# Designing a minibinder against a bacterial nitroreductase domain-containing protein

The target was a bacterial nitroreductase domain-containing protein.

Target sequence: MLPEGSYLYDAKNHQLNLIVEGDYRGAVAGGQAFVKSAPVSLVLISNLSRFGDTKNAHTQLMGAMDAGIVSQNISIFCSAANLATVPRASMDNNQLKKVLKLKDTQVPMMNHPVGYFK

Starting binder sequence: MTLIEKIAVLAELLAEAGLAGDDASIQIRLVIEKDVDDPKESRIDDEDFKDEPMGYELNKRLREFFNG

Computed backbone of the complex, before any changes:
Amino acid sequence: MLPEGSYLYDAKNHQLNLIVEGDYRGAVAGGQAFVKSAPVSLVLISNLSRFGDTKNAHTQLMGAMDAGIVSQNISIFCSAANLATVPRASMDNNQLKKVLKLKDTQVPMMNHPVGYFK
Amino acid sequence: MTLIEKIAVLAELLAEAGLAGDDASIQIRLVIEKDVDDPKESRIDDEDFKDEPMGYELNKRLREFFNG
Repeated sequence: MLPEGSYLYDAKNHQLNLIVEGDYRGAVAGGQAFVKSAPVSLVLISNLSRFGDTKNAHTQLMGAMDAGIVSQNISIFCSAANLATVPRASMDNNQLKKVLKLKDTQVPMMNHPVGYFK
Repeated sequence: MTLIEKIAVLAELLAEAGLAGDDASIQIRLVIEKDVDDPKESRIDDEDFKDEPMGYELNKRLREFFNG
């Protein structure tokens, strides 16, 4: 049984790497309480430095567009796998940057709570 | 497959496609609840999705197509 916490999936080694143990679903939920009961949430982090200055609006727009593309692929995959999910942009970015140990150039853009249907 | 194993497949497919990964423009982090591998506890009520934008209806119809 995995401890509750924030993880990074390491595709090269086929493993989950624990970043911080604890219940951080509240930070993902923001103002929408149902997210606190999700078994897992996928948080999409833009590495904005790949586009340029992180304070530049165009840079943030490019990061958000890529997040939207990834988000739609998550939705299609989950639909095919009979998993419940919904794309969301609402979350507590400041808290997430702390608990996920994000660099100043990394920004939470979207999230997907995922689980089996009740 | 467990829920986490299915998500790992998704993460690896996105990485192979160049859409996500540690050094990609998008990195995916997982926030995991304690009982995620218990099938009875790894559920979500999709009634809570009704207030979300247009993607809710599309995903519902795609799911019916794929799994009907």

All structures and binding effects described here come from computation rather than measurement.

## The binder's strand and first helix

The first trial, R29Y/E33R, was predicted to strengthen binding, and the result became the parent sequence. On the binder's strand, R29 had lain against target L8 and L100. Tyrosine kept those neighbours and the backbone pairing with target V43, reached target I19, I45 and L102, and hydrogen-bonded to target Q106. An aromatic ring plausibly suits this largely nonpolar patch better than a charged group. In the following loop, R33 added a hydrogen bond to the backbone of target S37 but put positive charge near target R25. Neither replacement was tested alone, so the credit cannot be assigned.

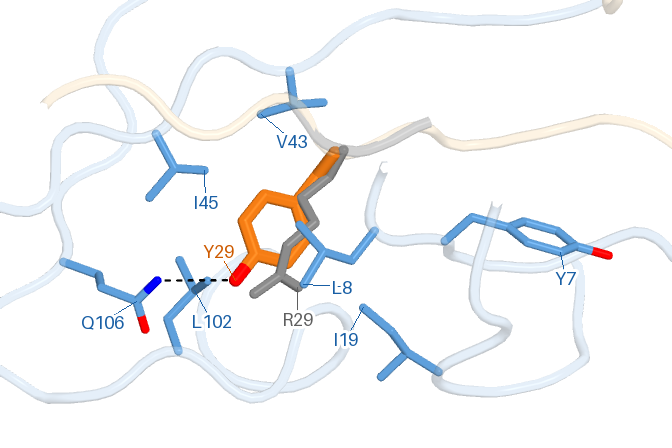
R29Y, with the old side chain in gray, the new one in orange, and target residues including L8, I19, I45, L102 and Q106 in blue. Dashes in these pictures mark polar contacts in a single prediction; only those that persist from model to model count as bonds in the text.

A8T/I26S ranked about level with the parent sequence and was not kept. Position 8, in the binder's first helix, only grazed the target as either alanine or threonine. On the strand, I26 had nestled among target L44, S46, D66, A67 and V70, whereas serine made only glancing contact. The contacts do not explain why giving up that packing cost so little.

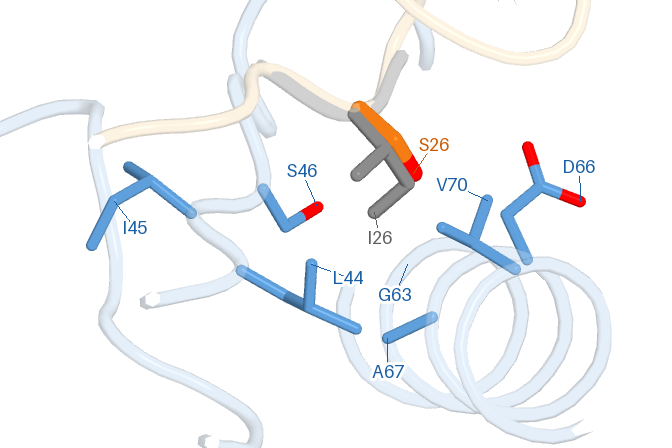
I26S beside target L44, S46, D66, A67 and V70.

L3G ranked far worse. Near the start of the binder's first helix, leucine had filled a nook formed by target P39, V40, L83 and Y116. Glycine offered only a backbone hydrogen bond to that tyrosine, and binder I4 and I7 lost contact with target L2 and L42, respectively. The leucine probably anchors this end of the helix, and glycine's flexibility may also have loosened the helix itself.

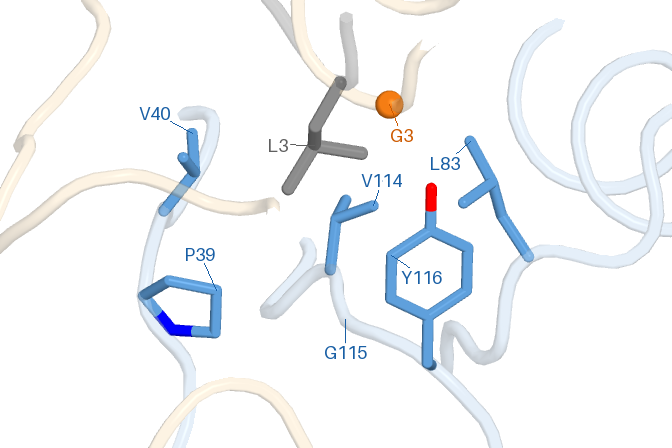
L3G among target P39, V40, L83 and Y116.

With I32V, predicted binding was essentially unchanged, and the parent sequence stayed. At the end of the binder's strand, valine preserved isoleucine's backbone pairing with target G5 and its contact with target Y7, and also touched target L2. Both side chains are β-branched and nonpolar, which appeared to be enough here.

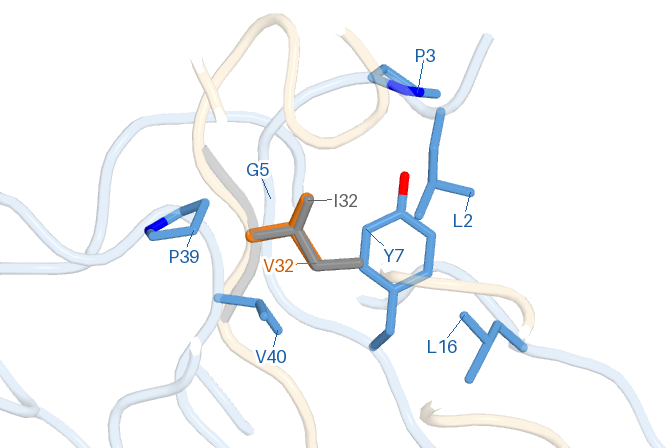
I32V near target L2, G5 and Y7.

## The binder's loops and its second and third helices

R33K/D46E/N67H outperformed the parent sequence in silico and replaced it. Binder K33 still lay against target R25 and P39. It gave up arginine's hydrogen bond to target S37, but the close approach of like charges disappeared too. In the binder's second helix, E46 rested on target F117 just as aspartate had. In the third helix, H67 kept asparagine's hydrogen bond to the backbone of target S79, added one to that of target A80, and touched target N82. Reduced repulsion and a better hold on the end of that target helix are both possible reasons, which this trial could not separate.

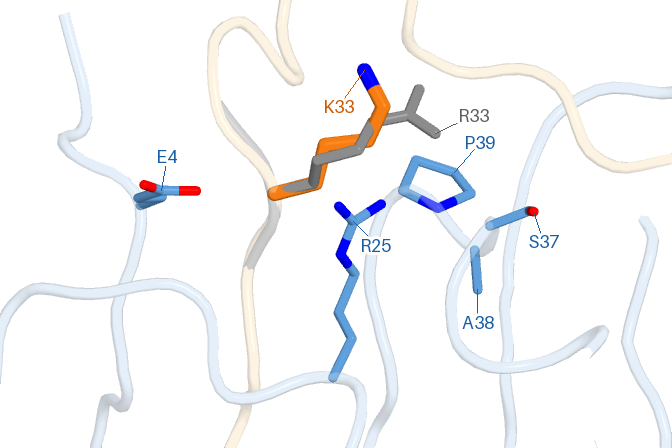
R33K beside target R25, S37 and P39.

D51E was superior by the score and was carried forward as well. From the binder's second helix, aspartate had scarcely reached target Q32. Glutamate hydrogen-bonded to that glutamine and lay against target F34. Since the charge was the same, the gain likely came from the extra methylene, which extends the carboxylate and offers some nonpolar surface to the ring. Elsewhere, binder L3 gained a backbone hydrogen bond to target Y116, and binder I44 met target P39.

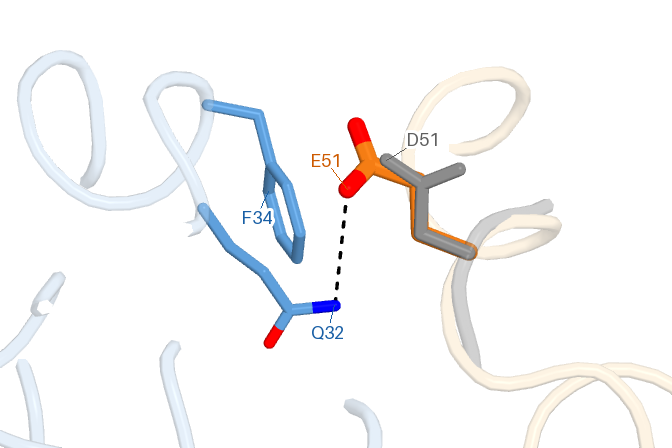
D51E with target Q32 and F34.

E46M was predicted to weaken binding and was dropped. Methionine might seem a natural partner for target F117, but it simply touched the ring as binder E46 had, finding no new neighbours. The local contacts do not account for the decline. The acidic group may have helped through solvation or longer-range electrostatics, and there were small shifts elsewhere, including the loss of binder R63's contact with target S79.

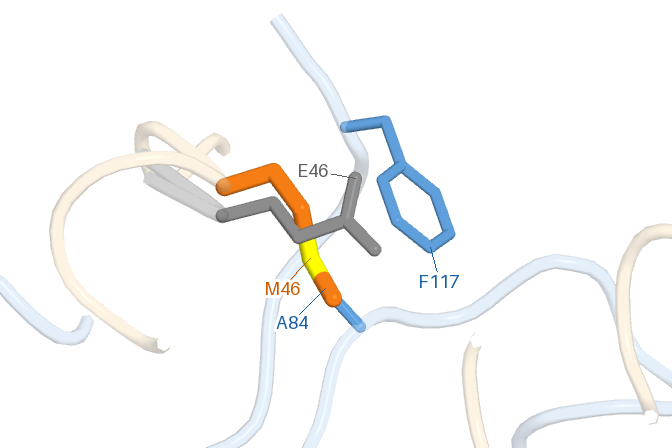
E46M near target A84 and F117.

## Along the first helix and the strand

L3E/I32K underperformed by a wide margin in silico. In the binder's first helix, E3 still touched target P39 and Y116 but lost leucine's contacts with target V40, L83 and G115. On the strand, K32 retained the pairing with target G5 and the contact with target Y7, adding hydrogen bonds to the backbone of target L2 and P3. A carboxylate is poorly suited to a nonpolar nook, and the earlier glycine result makes position 3 the likelier cause, although the lysine may have contributed.

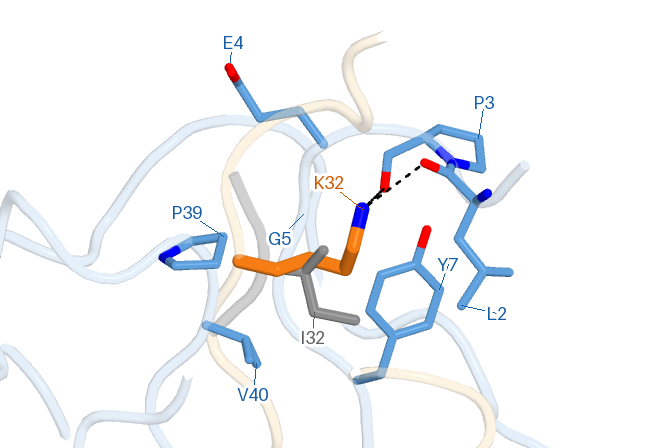
I32K among target L2, P3, G5, Y7 and V40.

S25M made no appreciable difference to the ranking and was left behind. In the loop leading into the binder's strand, serine had hydrogen-bonded to target D66 and touched target F51. Methionine traded that bond for broader packing against target F51, M62, G63 and D66, while the backbone pairing with target N47 survived. Binder D23 also formed a salt bridge with target R50. The polar loss and these gains may have roughly cancelled.

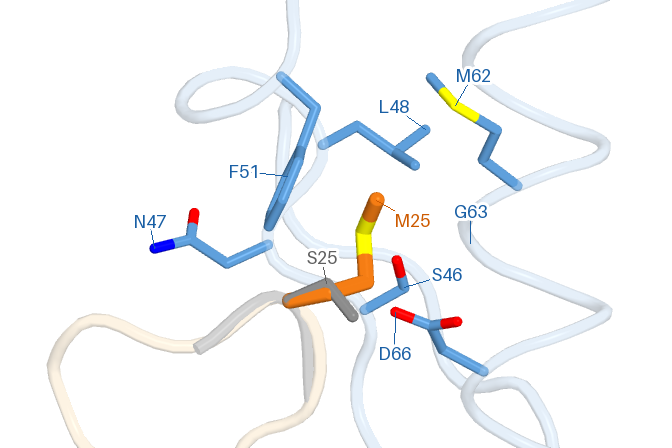
S25M beside target N47, F51, M62, G63 and D66.

E12N/Q27N also scored much like the parent sequence, which was retained. In the binder's first helix, E12 had leaned on target H14, whereas asparagine hydrogen-bonded to it and made a backbone hydrogen bond with target Y9. On the strand, the shorter N27 lost glutamine's bond to target Q106 but touched target L8 and stayed paired with target I45. These side-chain hydrogen bonds looked exchangeable, perhaps because water competes for such groups.

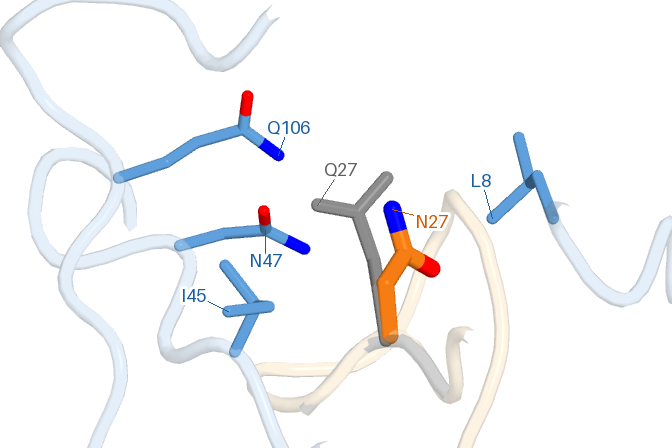
Q27N with target L8, I45 and Q106.

## Around the target's central helix

L14Q/V36L/D48H was predicted to weaken binding greatly. In the binder's first helix, L14 had rested on target N73, and glutamine hydrogen-bonded to it while also reaching target V70. Binder L36, in a loop, stayed on target P39, and binder H48, in the second helix, stayed on target F34. These contacts give no clear reason for so large a fall. The cost of burying an amide or removing the negative charge at position 48 could be responsible, but neither was isolated.

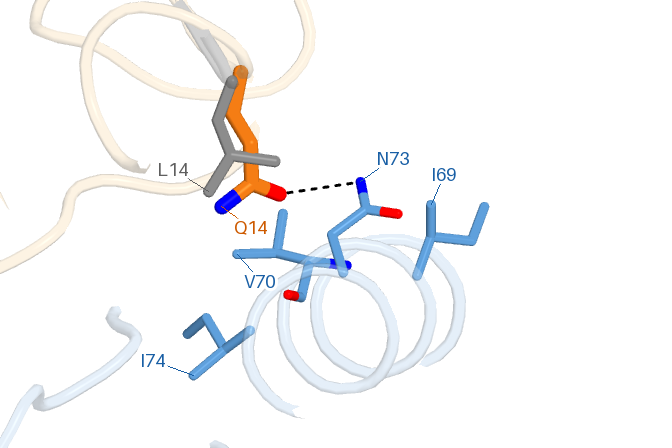
L14Q near target I69, V70, N73 and I74.

I26F/N59Y was inferior by the score. On the binder's strand, phenylalanine lost isoleucine's contacts with target L44 and V70 and met target I45 and M109 instead. In the third helix, N59 had hydrogen-bonded to target S75, S79 and T85. Tyrosine abandoned that network to lie against target A84 and F117. Because serine had been tolerated at position 26, lost isoleucine packing is an unconvincing explanation by itself. An awkward fit of the larger ring or the missing polar network seems more likely.

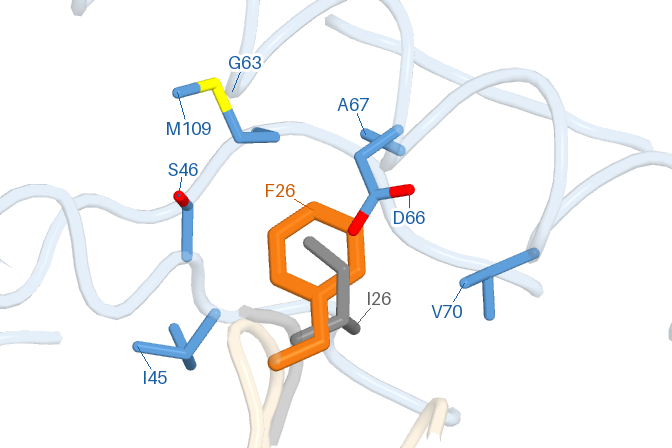
I26F among target I45, S46, D66, A67 and M109.

L10P/L14Y/D48E ranked far below the parent sequence. Binder L10 had packed against target I74 and F77, and proline kept only the phenylalanine. Binder Y14 spread beyond leucine's partner, target N73, onto target V70, I74 and F77, while binder E48 remained on target F34. Proline lacks the amide hydrogen needed within a helix, so distortion of the binder's first helix is a reasonable suspicion. Positions 14 and 48 had also changed in an earlier poor variant, however, and could share the blame.

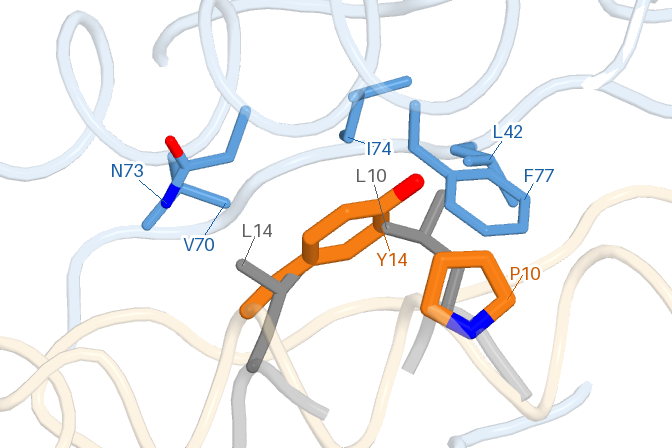
L14Y and L10P against target V70, N73, I74 and F77.

## Flanks of the helices and strand

K6V/V31I left predicted binding about where it was and was not adopted. In the binder's first helix, valine gave up lysine's hydrogen bond to target Y116, kept target L83 as a neighbour and gained target F77. On the strand, I31 preserved valine's contacts with target Y24, R25 and V28 and its pairing with target S41, adding target S6. Binder L3's backbone bond to target Y116 also vanished, as it had in several poorer variants, so that loss alone probably did not explain their decline.

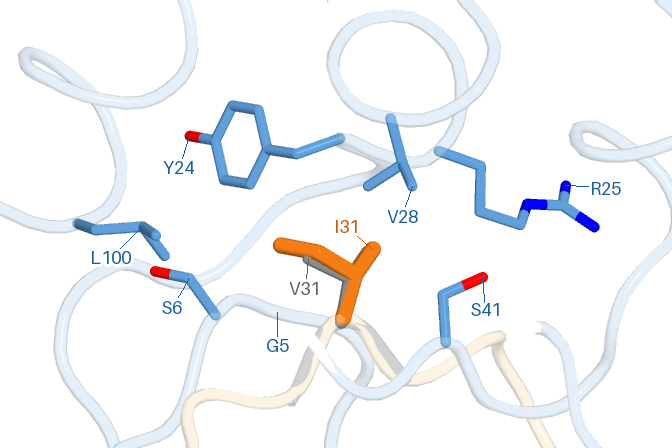
V31I beside target S6, Y24, R25, V28 and S41.

For E46M/R63K, the ranking was much worse. Binder M46 again merely took glutamate's place on target F117. In the third helix, R63 had lain against both target S79 and F117, whereas lysine kept the ring contact, left the serine and hydrogen-bonded to target N82. E46M alone had been less damaging, which suggests that lysine added to the penalty, at least in this combination. Arginine's broad, flat guanidinium group may fit this surface better.

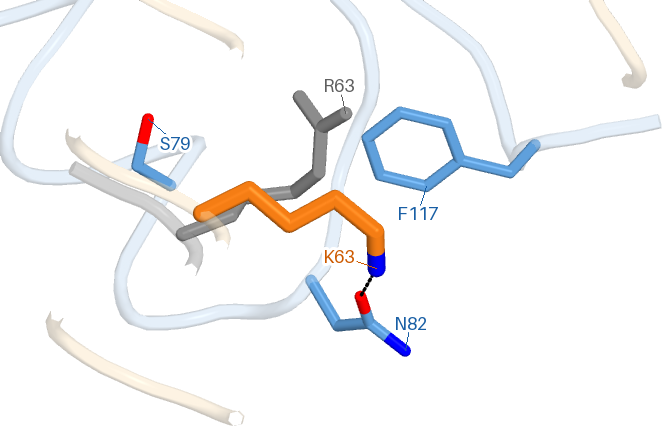
R63K with target S79, N82 and F117.

A8M/G55L underperformed in silico despite adding contacts. Binder A8 had only brushed the target, while methionine extended from the first helix across target Y9, H14, Q15 and L16. In the third helix, leucine packed against target P87, which binder G55 had hardly reached. Meanwhile, binder L13 lost target F77 and binder I44 lost target P39. The added bulk may have nudged the binder out of position, though the two replacements could not be judged separately.

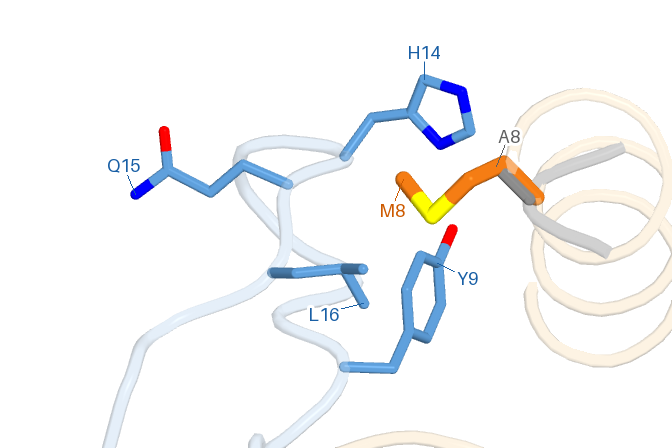
A8M across target Y9, H14, Q15 and L16.

## What the target wants from a binder

The best design was the parent sequence established by D51E. It carried R29Y/E33K/D46E/D51E/N67H relative to the start and ranked far better, with a confidently predicted interface.

Final binder sequence: MTLIEKIAVLAELLAEAGLAGDDASIQIYLVIKKDVDDPKESRIDEEDFKEEPMGYELNKRLREFFHG

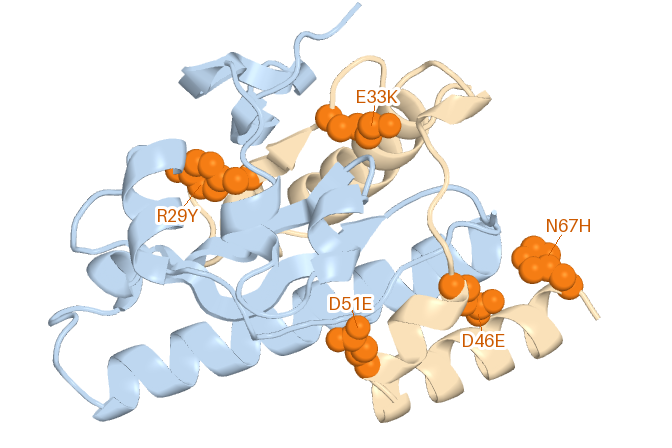
The whole final complex, with the target in pale blue, the binder in pale orange, and side chains that differ from the start as orange spheres.

The predictions favor a binder whose strand pairs with target backbone on both sides, along G5–Y9 and S41–I45, with an intact helix alongside. Leucine at binder position 3, against target P39, V40, L83 and Y116, had the clearest support. Glutamate at binder position 51, reaching target Q32 and F34, was the only improvement isolated by a single replacement. Binder Y29 in the nonpolar patch around target L8 and I45, K33 beside target R25, and H67 at target S79 and A80 were favored as members of combinations.

The predictions also favor keeping binder E46 and R63 against target F117 and, less certainly, the leucines at binder positions 10 and 14 and the hydrogen-bonding N59. Binder positions 6, 12, 25, 27, 31 and 32 accepted the alternatives in the neutral trials without gain, and position 26 tolerated a small side chain.

The changes to avoid, on this computed evidence, are glycine at binder position 3 and methionine at 46. Trials with several replacements also argue against charge at 3, proline within the first helix, aromatic rings at 26 and 59 together, and added bulk at 8 and 55 together. More contact did not in itself improve predicted binding.